User: The target is an ArsR family transcriptional regulator from Haloarculaceae: MSKDWEPETVFEVIGSEEVRRILAAANVDPVSVQALSDRLDASEPTVYRRVNVCQEYDLLREDTRVDADGNHYKVYETTLERVCFELDGGGFEVDIELHRELVEENTTVRDGESKSDSKQ

The starting design is a 90-residue minibinder: GLYMPLSKEEADKIGIFMFEQMSKAFPEEEVEAVTEEDLINARIIAELEKIEVNGEPAIYVKMTIIDLDDPSKVIILEGIERFGYKDANQ

Here is the predicted structure of the unmutated complex.
Amino acid sequence: MSKDWEPETVFEVIGSEEVRRILAAANVDPVSVQALSDRLDASEPTVYRRVNVCQEYDLLREDTRVDADGNHYKVYETTLERVCFELDGGGFEVDIELHRELVEENTTVRDGESKSDSKQ
Amino acid sequence: GLYMPLSKEEADKIGIFMFEQMSKAFPEEEVEAVTEEDLINARIIAELEKIEVNGEPAIYVKMTIIDLDDPSKVIILEGIERFGYKDANQ
């Protein structure tokens, strides 16, 4: 069990339009918080908070870039492939699948030694 | 998967909230046909899935609503959401 989220809070985060927009933007190209703030017309602190929550659930992968002046900055990339929420009369279940392998489709991945995965 | 047991009141509240959060992804006329009564005492399955349409990323959204007392009463809503569309092909 990850964090102490209430069921409605989990759905509010992952199903919300703002998080979906962050995930969609970060799926096209890795993005910084500043870029997301500009695109979403939201303050950087607000975007940062939502990005942190996404990272808590492994929906975004963080990477560090270096600009022309040598300054380090962070970018975020979407790792989500599928999420399923199920509500019934007895409970609420969330199942998240993270399989972002297709981002390299436009790059040559020749040494992908495809038989490293033998577990079930 | 994360699982949490719920009271009936919590389940009903979450069902309404799930629909409200996702309704913009579905055709307006289908959304308008759903009543609050449809969302109470229901099994609700919501799915978001990253897909590609002609090499362009999109999000497939599906909501299935099944009456707990009459499982033949099923509502299915589907949509495709595109955020940040950029076509570099021309």

Where do they meet?

Model: The binder pairs two of its strands with target strands through backbone hydrogen bonds. Its first strand and the following loop run along target G90 to V94, and its second strand along target E81 to L87. The binder's first helix covers target F11, L87 and F92, while binder E81 and F83 face the target helix bearing R20, R21 and A24. All structures here, and all verdicts on whether binding rises, falls or holds, are computed rather than measured.

User: With the start as the reference, meaning the best design so far, what does F to E at position 17 do?

Model: Predicted binding is about the same, so the reference stays. In the first helix, binder F17 lies against target F11 and E12. Glutamate keeps only the F11 contact, and elsewhere binder I59 meets target L23. The aromatic ring appears dispensable.

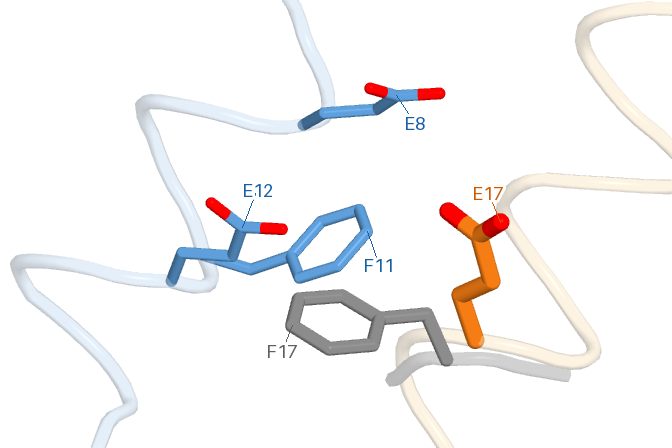
F to E at position 17, with the old side chain gray, the new one orange, and target E8, F11 and E12 blue. The close-ups each come from a single predicted structure, whose polar contacts are dashed; a bond that most other predictions lack is treated as absent in the text.

User: And E to R at position 81?

Model: It scores level with the reference and is not kept. Binder E81, in the fourth strand, forms a salt bridge with target R20. Arginine pairs with target E17 instead, though it also sits near the positive target R21. The mixed charges on this surface may explain why either sign fits.

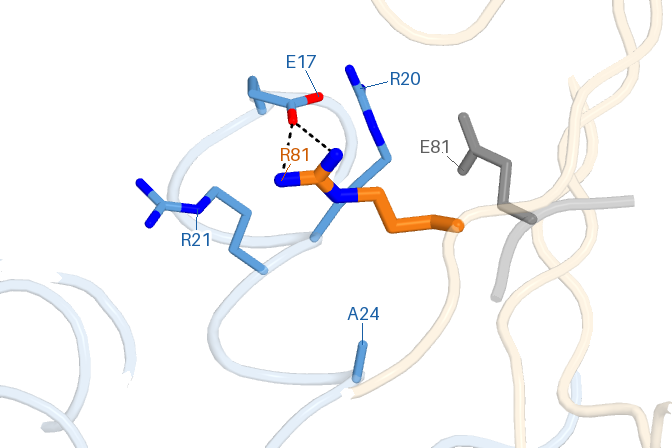
E to R at position 81, with target E17, R20, R21 and A24.

User: What about I to A at position 14?

Model: The prediction hardly moves, and isoleucine stays. From the first helix it touches target E8, L87 and F92, whereas alanine reaches only L87. That extra bulk seems to contribute little.

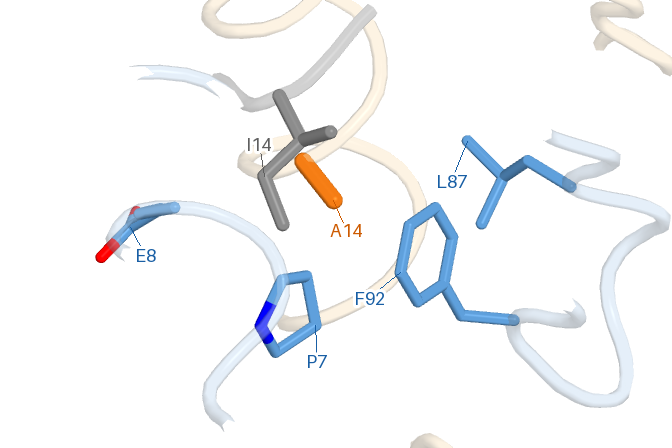
I to A at position 14, beside target P7, E8, L87 and F92.

User: How does A to M at position 11 fare?

Model: It ties, leaving the reference unchanged. Binder A11, also in the first helix, only grazes target L87 and D88. Methionine extends to the target loop at G89 and G90, and binder Y3 gains hydrogen bonds to target D88 and G91. Added contacts need not improve a design.

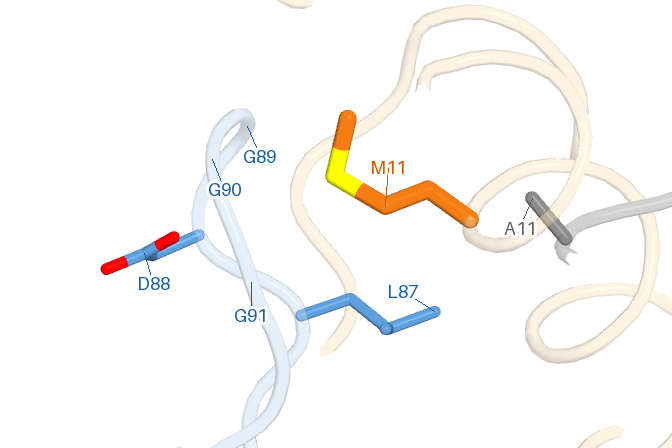
A to M at position 11, with target L87 through G91.

User: What happens with M to F at position 22?

Model: It comes out ahead in the prediction and becomes the reference. Methionine at this first-helix position touches only target F11, while phenylalanine reaches target F11, G15, R20 and F85. Binder M18 and L48 also settle against target F85, although binder E47 loses its salt bridge to target R82. The broad, rigid ring probably fills the space between the target's helices and strand more fully.

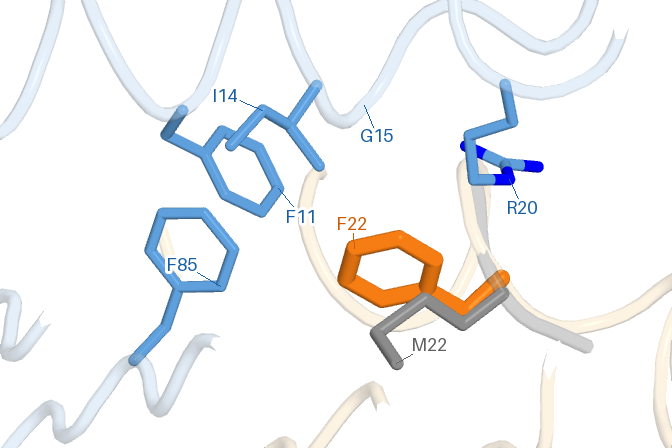
M to F at position 22, among target F11, I14, G15, R20 and F85.

User: And L to N at position 6?

Model: There is no clear predicted change, so leucine remains. In the loop after the first strand, it touches target G91 and F92 and makes a backbone hydrogen bond to target G90. Asparagine holds no lasting contact, and binder L2 shifts, losing its backbone bond to target V94 but meeting target G91 and E93. The contacts do not explain why these losses cost so little.

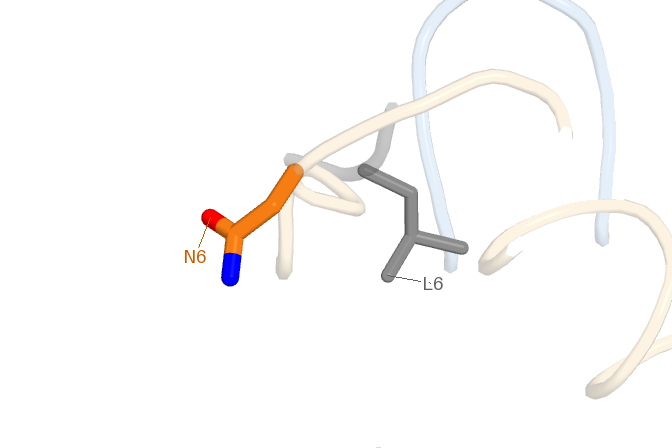
L to N at position 6, with the old binder overlaid on the new pose and no target residue near enough to draw.

User: What does R to K at position 43 do?

Model: The two score alike, and arginine is retained. Either side chain forms a salt bridge from the second strand to target E86, so the shared positive charge plausibly makes them interchangeable.

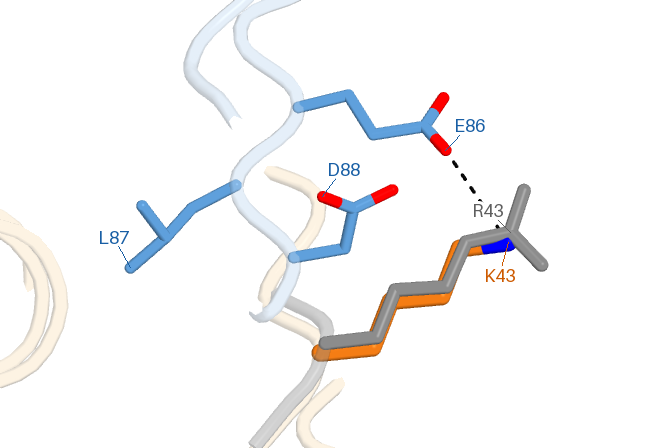
R to K at position 43, with target E86, L87 and D88.

User: How about Y to T at position 3?

Model: Predicted binding holds steady, and the reference stands. Tyrosine in the first strand rests on target G91 and hydrogen bonds to the backbone of target G90. The shorter threonine merely brushes the target, and binder L6 loses its own bond to target G90. Those bonds appear not to be essential.

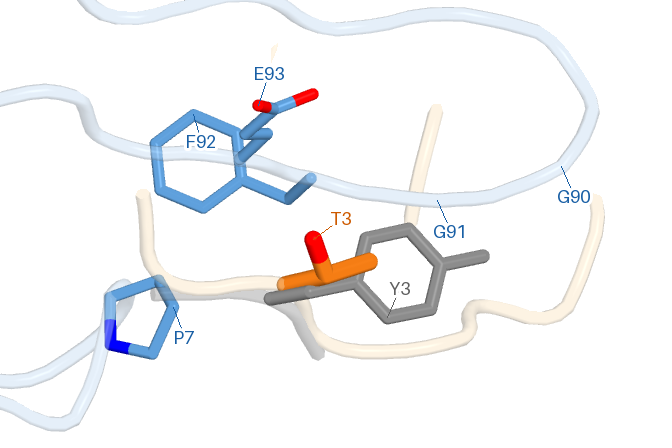
Y to T at position 3, near target P7 and G90 through E93.

User: What comes of F to A at position 83?

Model: This is a poorer predicted binder, so phenylalanine stays. From a binder loop, its ring lies across target R20, R21 and A24, whereas alanine scarcely reaches target A24 and A25. Binder I59 also loses touch with target R20. A large flat side chain can cover the hydrocarbon stems of arginines, and losing that cover is the likely cost.

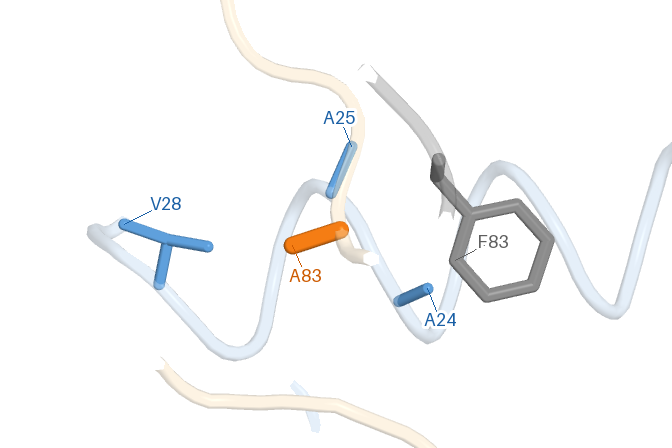
F to A at position 83, with the old binder overlaid on the new pose, beside target A24, A25 and V28.

User: And I to R at position 44?

Model: It comes out even and is not adopted. Both residues lie against target L87 and pair with its backbone from the second strand, and arginine adds another hydrogen bond to that backbone. Strand pairing runs through the main chain, which may explain the tolerance.

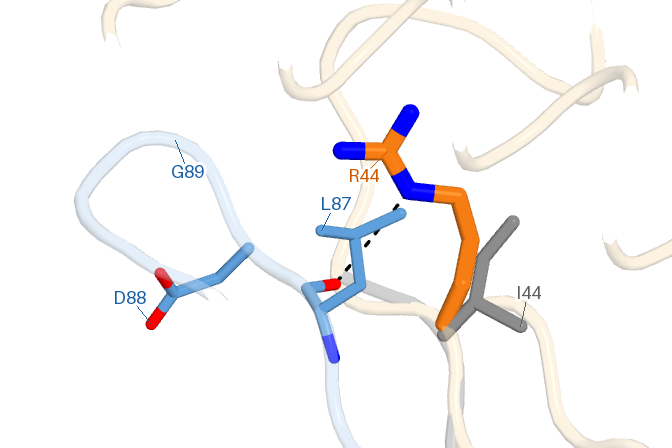
I to R at position 44, with target L87, D88 and G89.

User: What does F to E at position 17 do now that the reference carries F22?

Model: Predicted binding is stronger, and this design becomes the reference. Both side chains touch target F11, with no contact changes elsewhere, so the contacts offer no explanation. The same substitution is neutral in the starting design, which suggests that its value depends on the surrounding sequence.

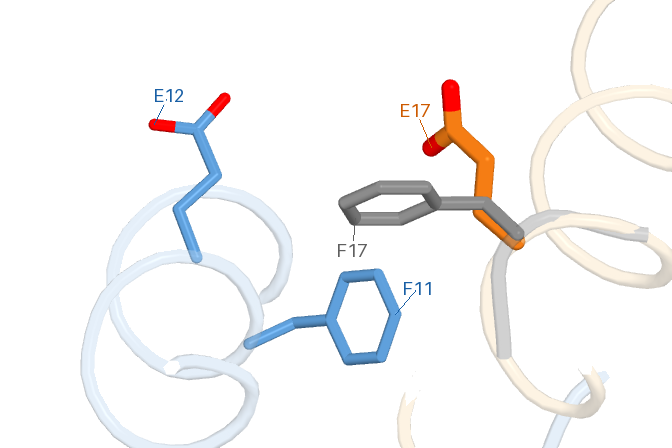
F to E at position 17, beside target F11 and E12.

User: And I to R at position 44 on this reference?

Model: Again it ties, and isoleucine stays. Arginine preserves the pairing and contact with target L87, this time adding a hydrogen bond to the backbone of target D88. Losses elsewhere, including the contact of binder M18 with target F92, may offset that.

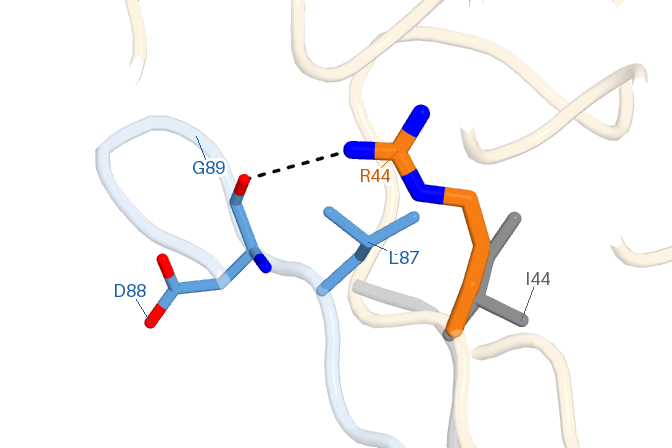
I to R at position 44, alongside target L87, D88 and G89.

User: How does a round with K to I at position 50 go?

Model: The variant scores above the reference and replaces it. Lysine in the second strand touches target N27, L80 and E81, with a hydrogen bond to the first and a salt bridge to the last. Isoleucine gives up both polar links but keeps the backbone pairing with target E81, and nestles against target L23, N27 and L80. A branched nonpolar side chain seems to suit this leucine-lined patch better than a charged one.

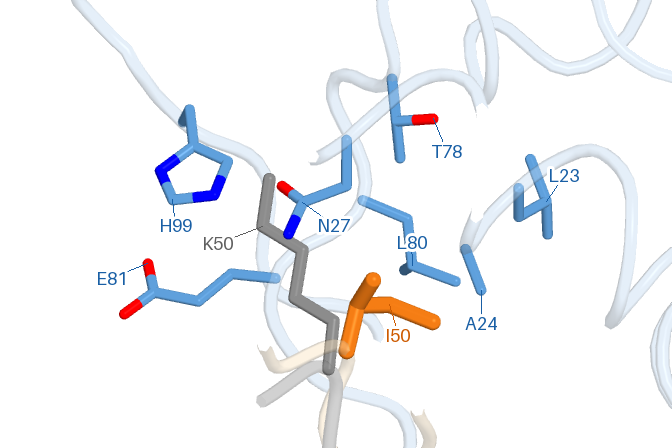
K to I at position 50, with target residues including L23, N27, L80 and E81.

User: What about L to I at position 6?

Model: The prediction is essentially unchanged, as is the reference. Isoleucine keeps the backbone bond to target G90 and the contact with target G91, but no longer reaches target F92. As with asparagine, this loop position looks permissive.

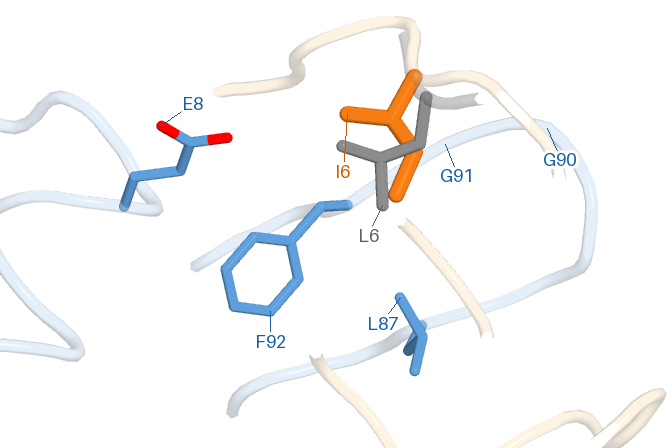
L to I at position 6, near target E8, L87 and G90 through F92.

User: And L to Y at position 2?

Model: It lands neither ahead nor behind, so leucine is kept. Both residues touch target W5 from the first strand and pair with the backbone of target V94, though tyrosine loses target P7. Meanwhile, the salt bridge to target R82 passes from binder E49 to binder E47. The ring brings no evident advantage.

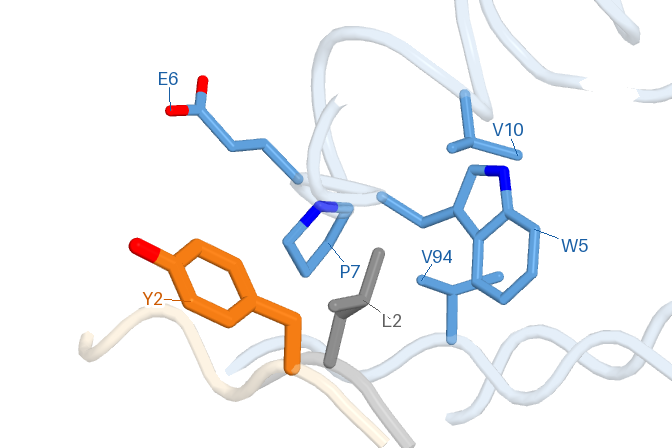
L to Y at position 2, with target W5, E6, P7, V10 and V94.

User: What does I to V at position 50 do?

Model: Valine is a comparable predicted binder, and isoleucine stays. One carbon smaller, valine loses target L23 while keeping target N27, L80 and the backbone bond to target E81. The earlier gain over lysine therefore probably owes more to nonpolar, branched character than to reaching target L23.

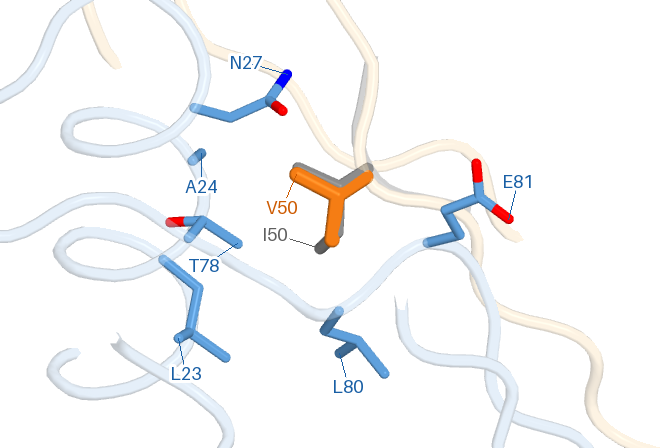
I to V at position 50, among target L23, A24, N27, T78, L80 and E81.

User: How about K to N at position 24?

Model: It scores about the same and is not carried forward. Lysine in the first helix forms a salt bridge with target E17, which the shorter, neutral asparagine hardly reaches. That bridge seems to be worth little, perhaps because water competes for both charges.

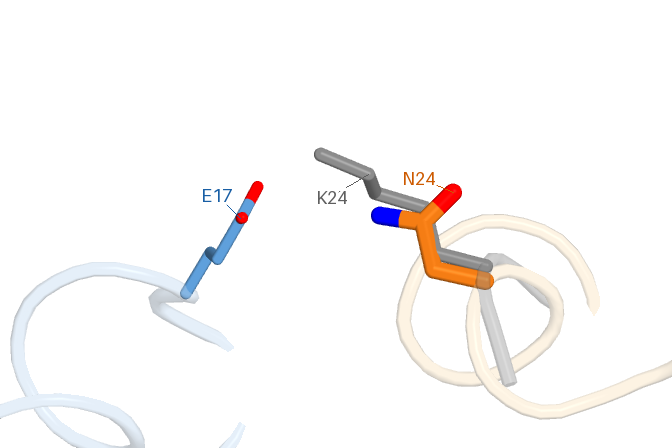
K to N at position 24, beside target E17.

User: And I to K at position 59?

Model: It comes out far behind in the prediction, and the reference stands. Isoleucine in the third strand rests against target R20. Lysine does too, but brings a positive charge close to the arginine. Binder F22 also loses target G15 and R20, and binder L48 moves from target F85 to R20. Charge repulsion and disturbed neighbouring packing are the likely causes.

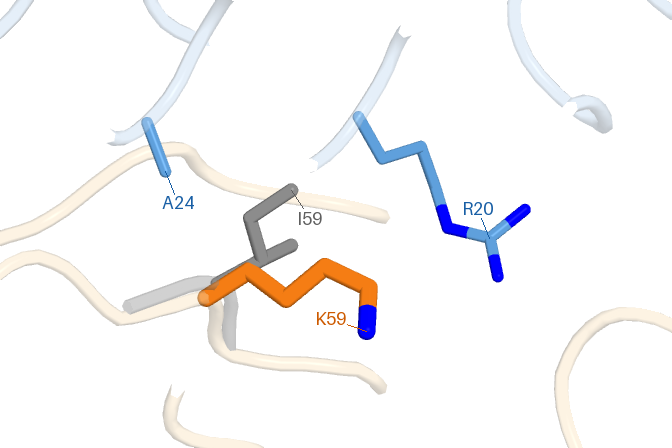
I to K at position 59, with target R20 and A24.

User: Which design is best overall?

Model: It is the one combining M to F at position 22, F to E at position 17 and K to I at position 50. Its predicted binding is far stronger than the start's, and its interface is modelled with confidence.

Its sequence is: GLYMPLSKEEADKIGIEMFEQFSKAFPEEEVEAVTEEDLINARIIAELEIIEVNGEPAIYVKMTIIDLDDPSKVIILEGIERFGYKDANQ

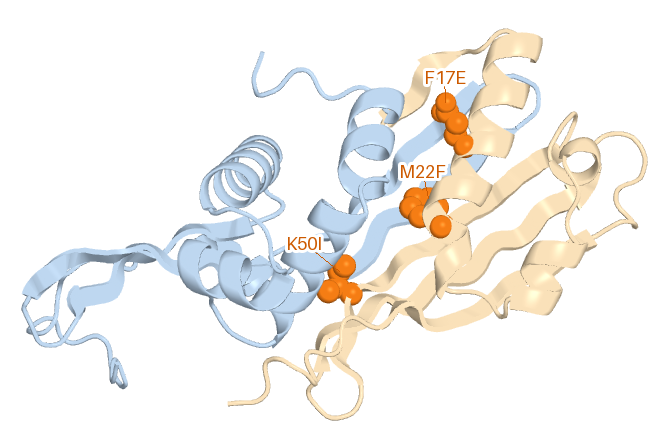
The whole complex, with the target pale blue, the binder pale orange and side chains that differ from the start as orange spheres.

User: What does this target want from a binder?

Model: The predictions favor strand pairing supported by nonpolar packing. Binder positions 44, 46, 48 and 50 pair with target L87, F85, V83 and E81, while binder positions 2, 4 and 6 pair with target V94, F92 and G90.

On that frame, they favor an aromatic ring at binder position 22 against target F11 and F85, and another at 83 across target R20, R21 and A24. Position 50 does best with a branched nonpolar residue, isoleucine or valine, and position 59 with isoleucine beside target R20. Glutamate is preferred at binder position 17 once F22 is present, for reasons that remain unclear.

Binder positions 2, 3, 6, 11, 14, 24, 43, 44 and 81 tolerate the substitutions tried, each taken singly, and the salt bridges altered seem to matter little. The predictions argue against shrinking position 83 to alanine and, above all, against placing lysine at 59, next to the positive charge of target R20.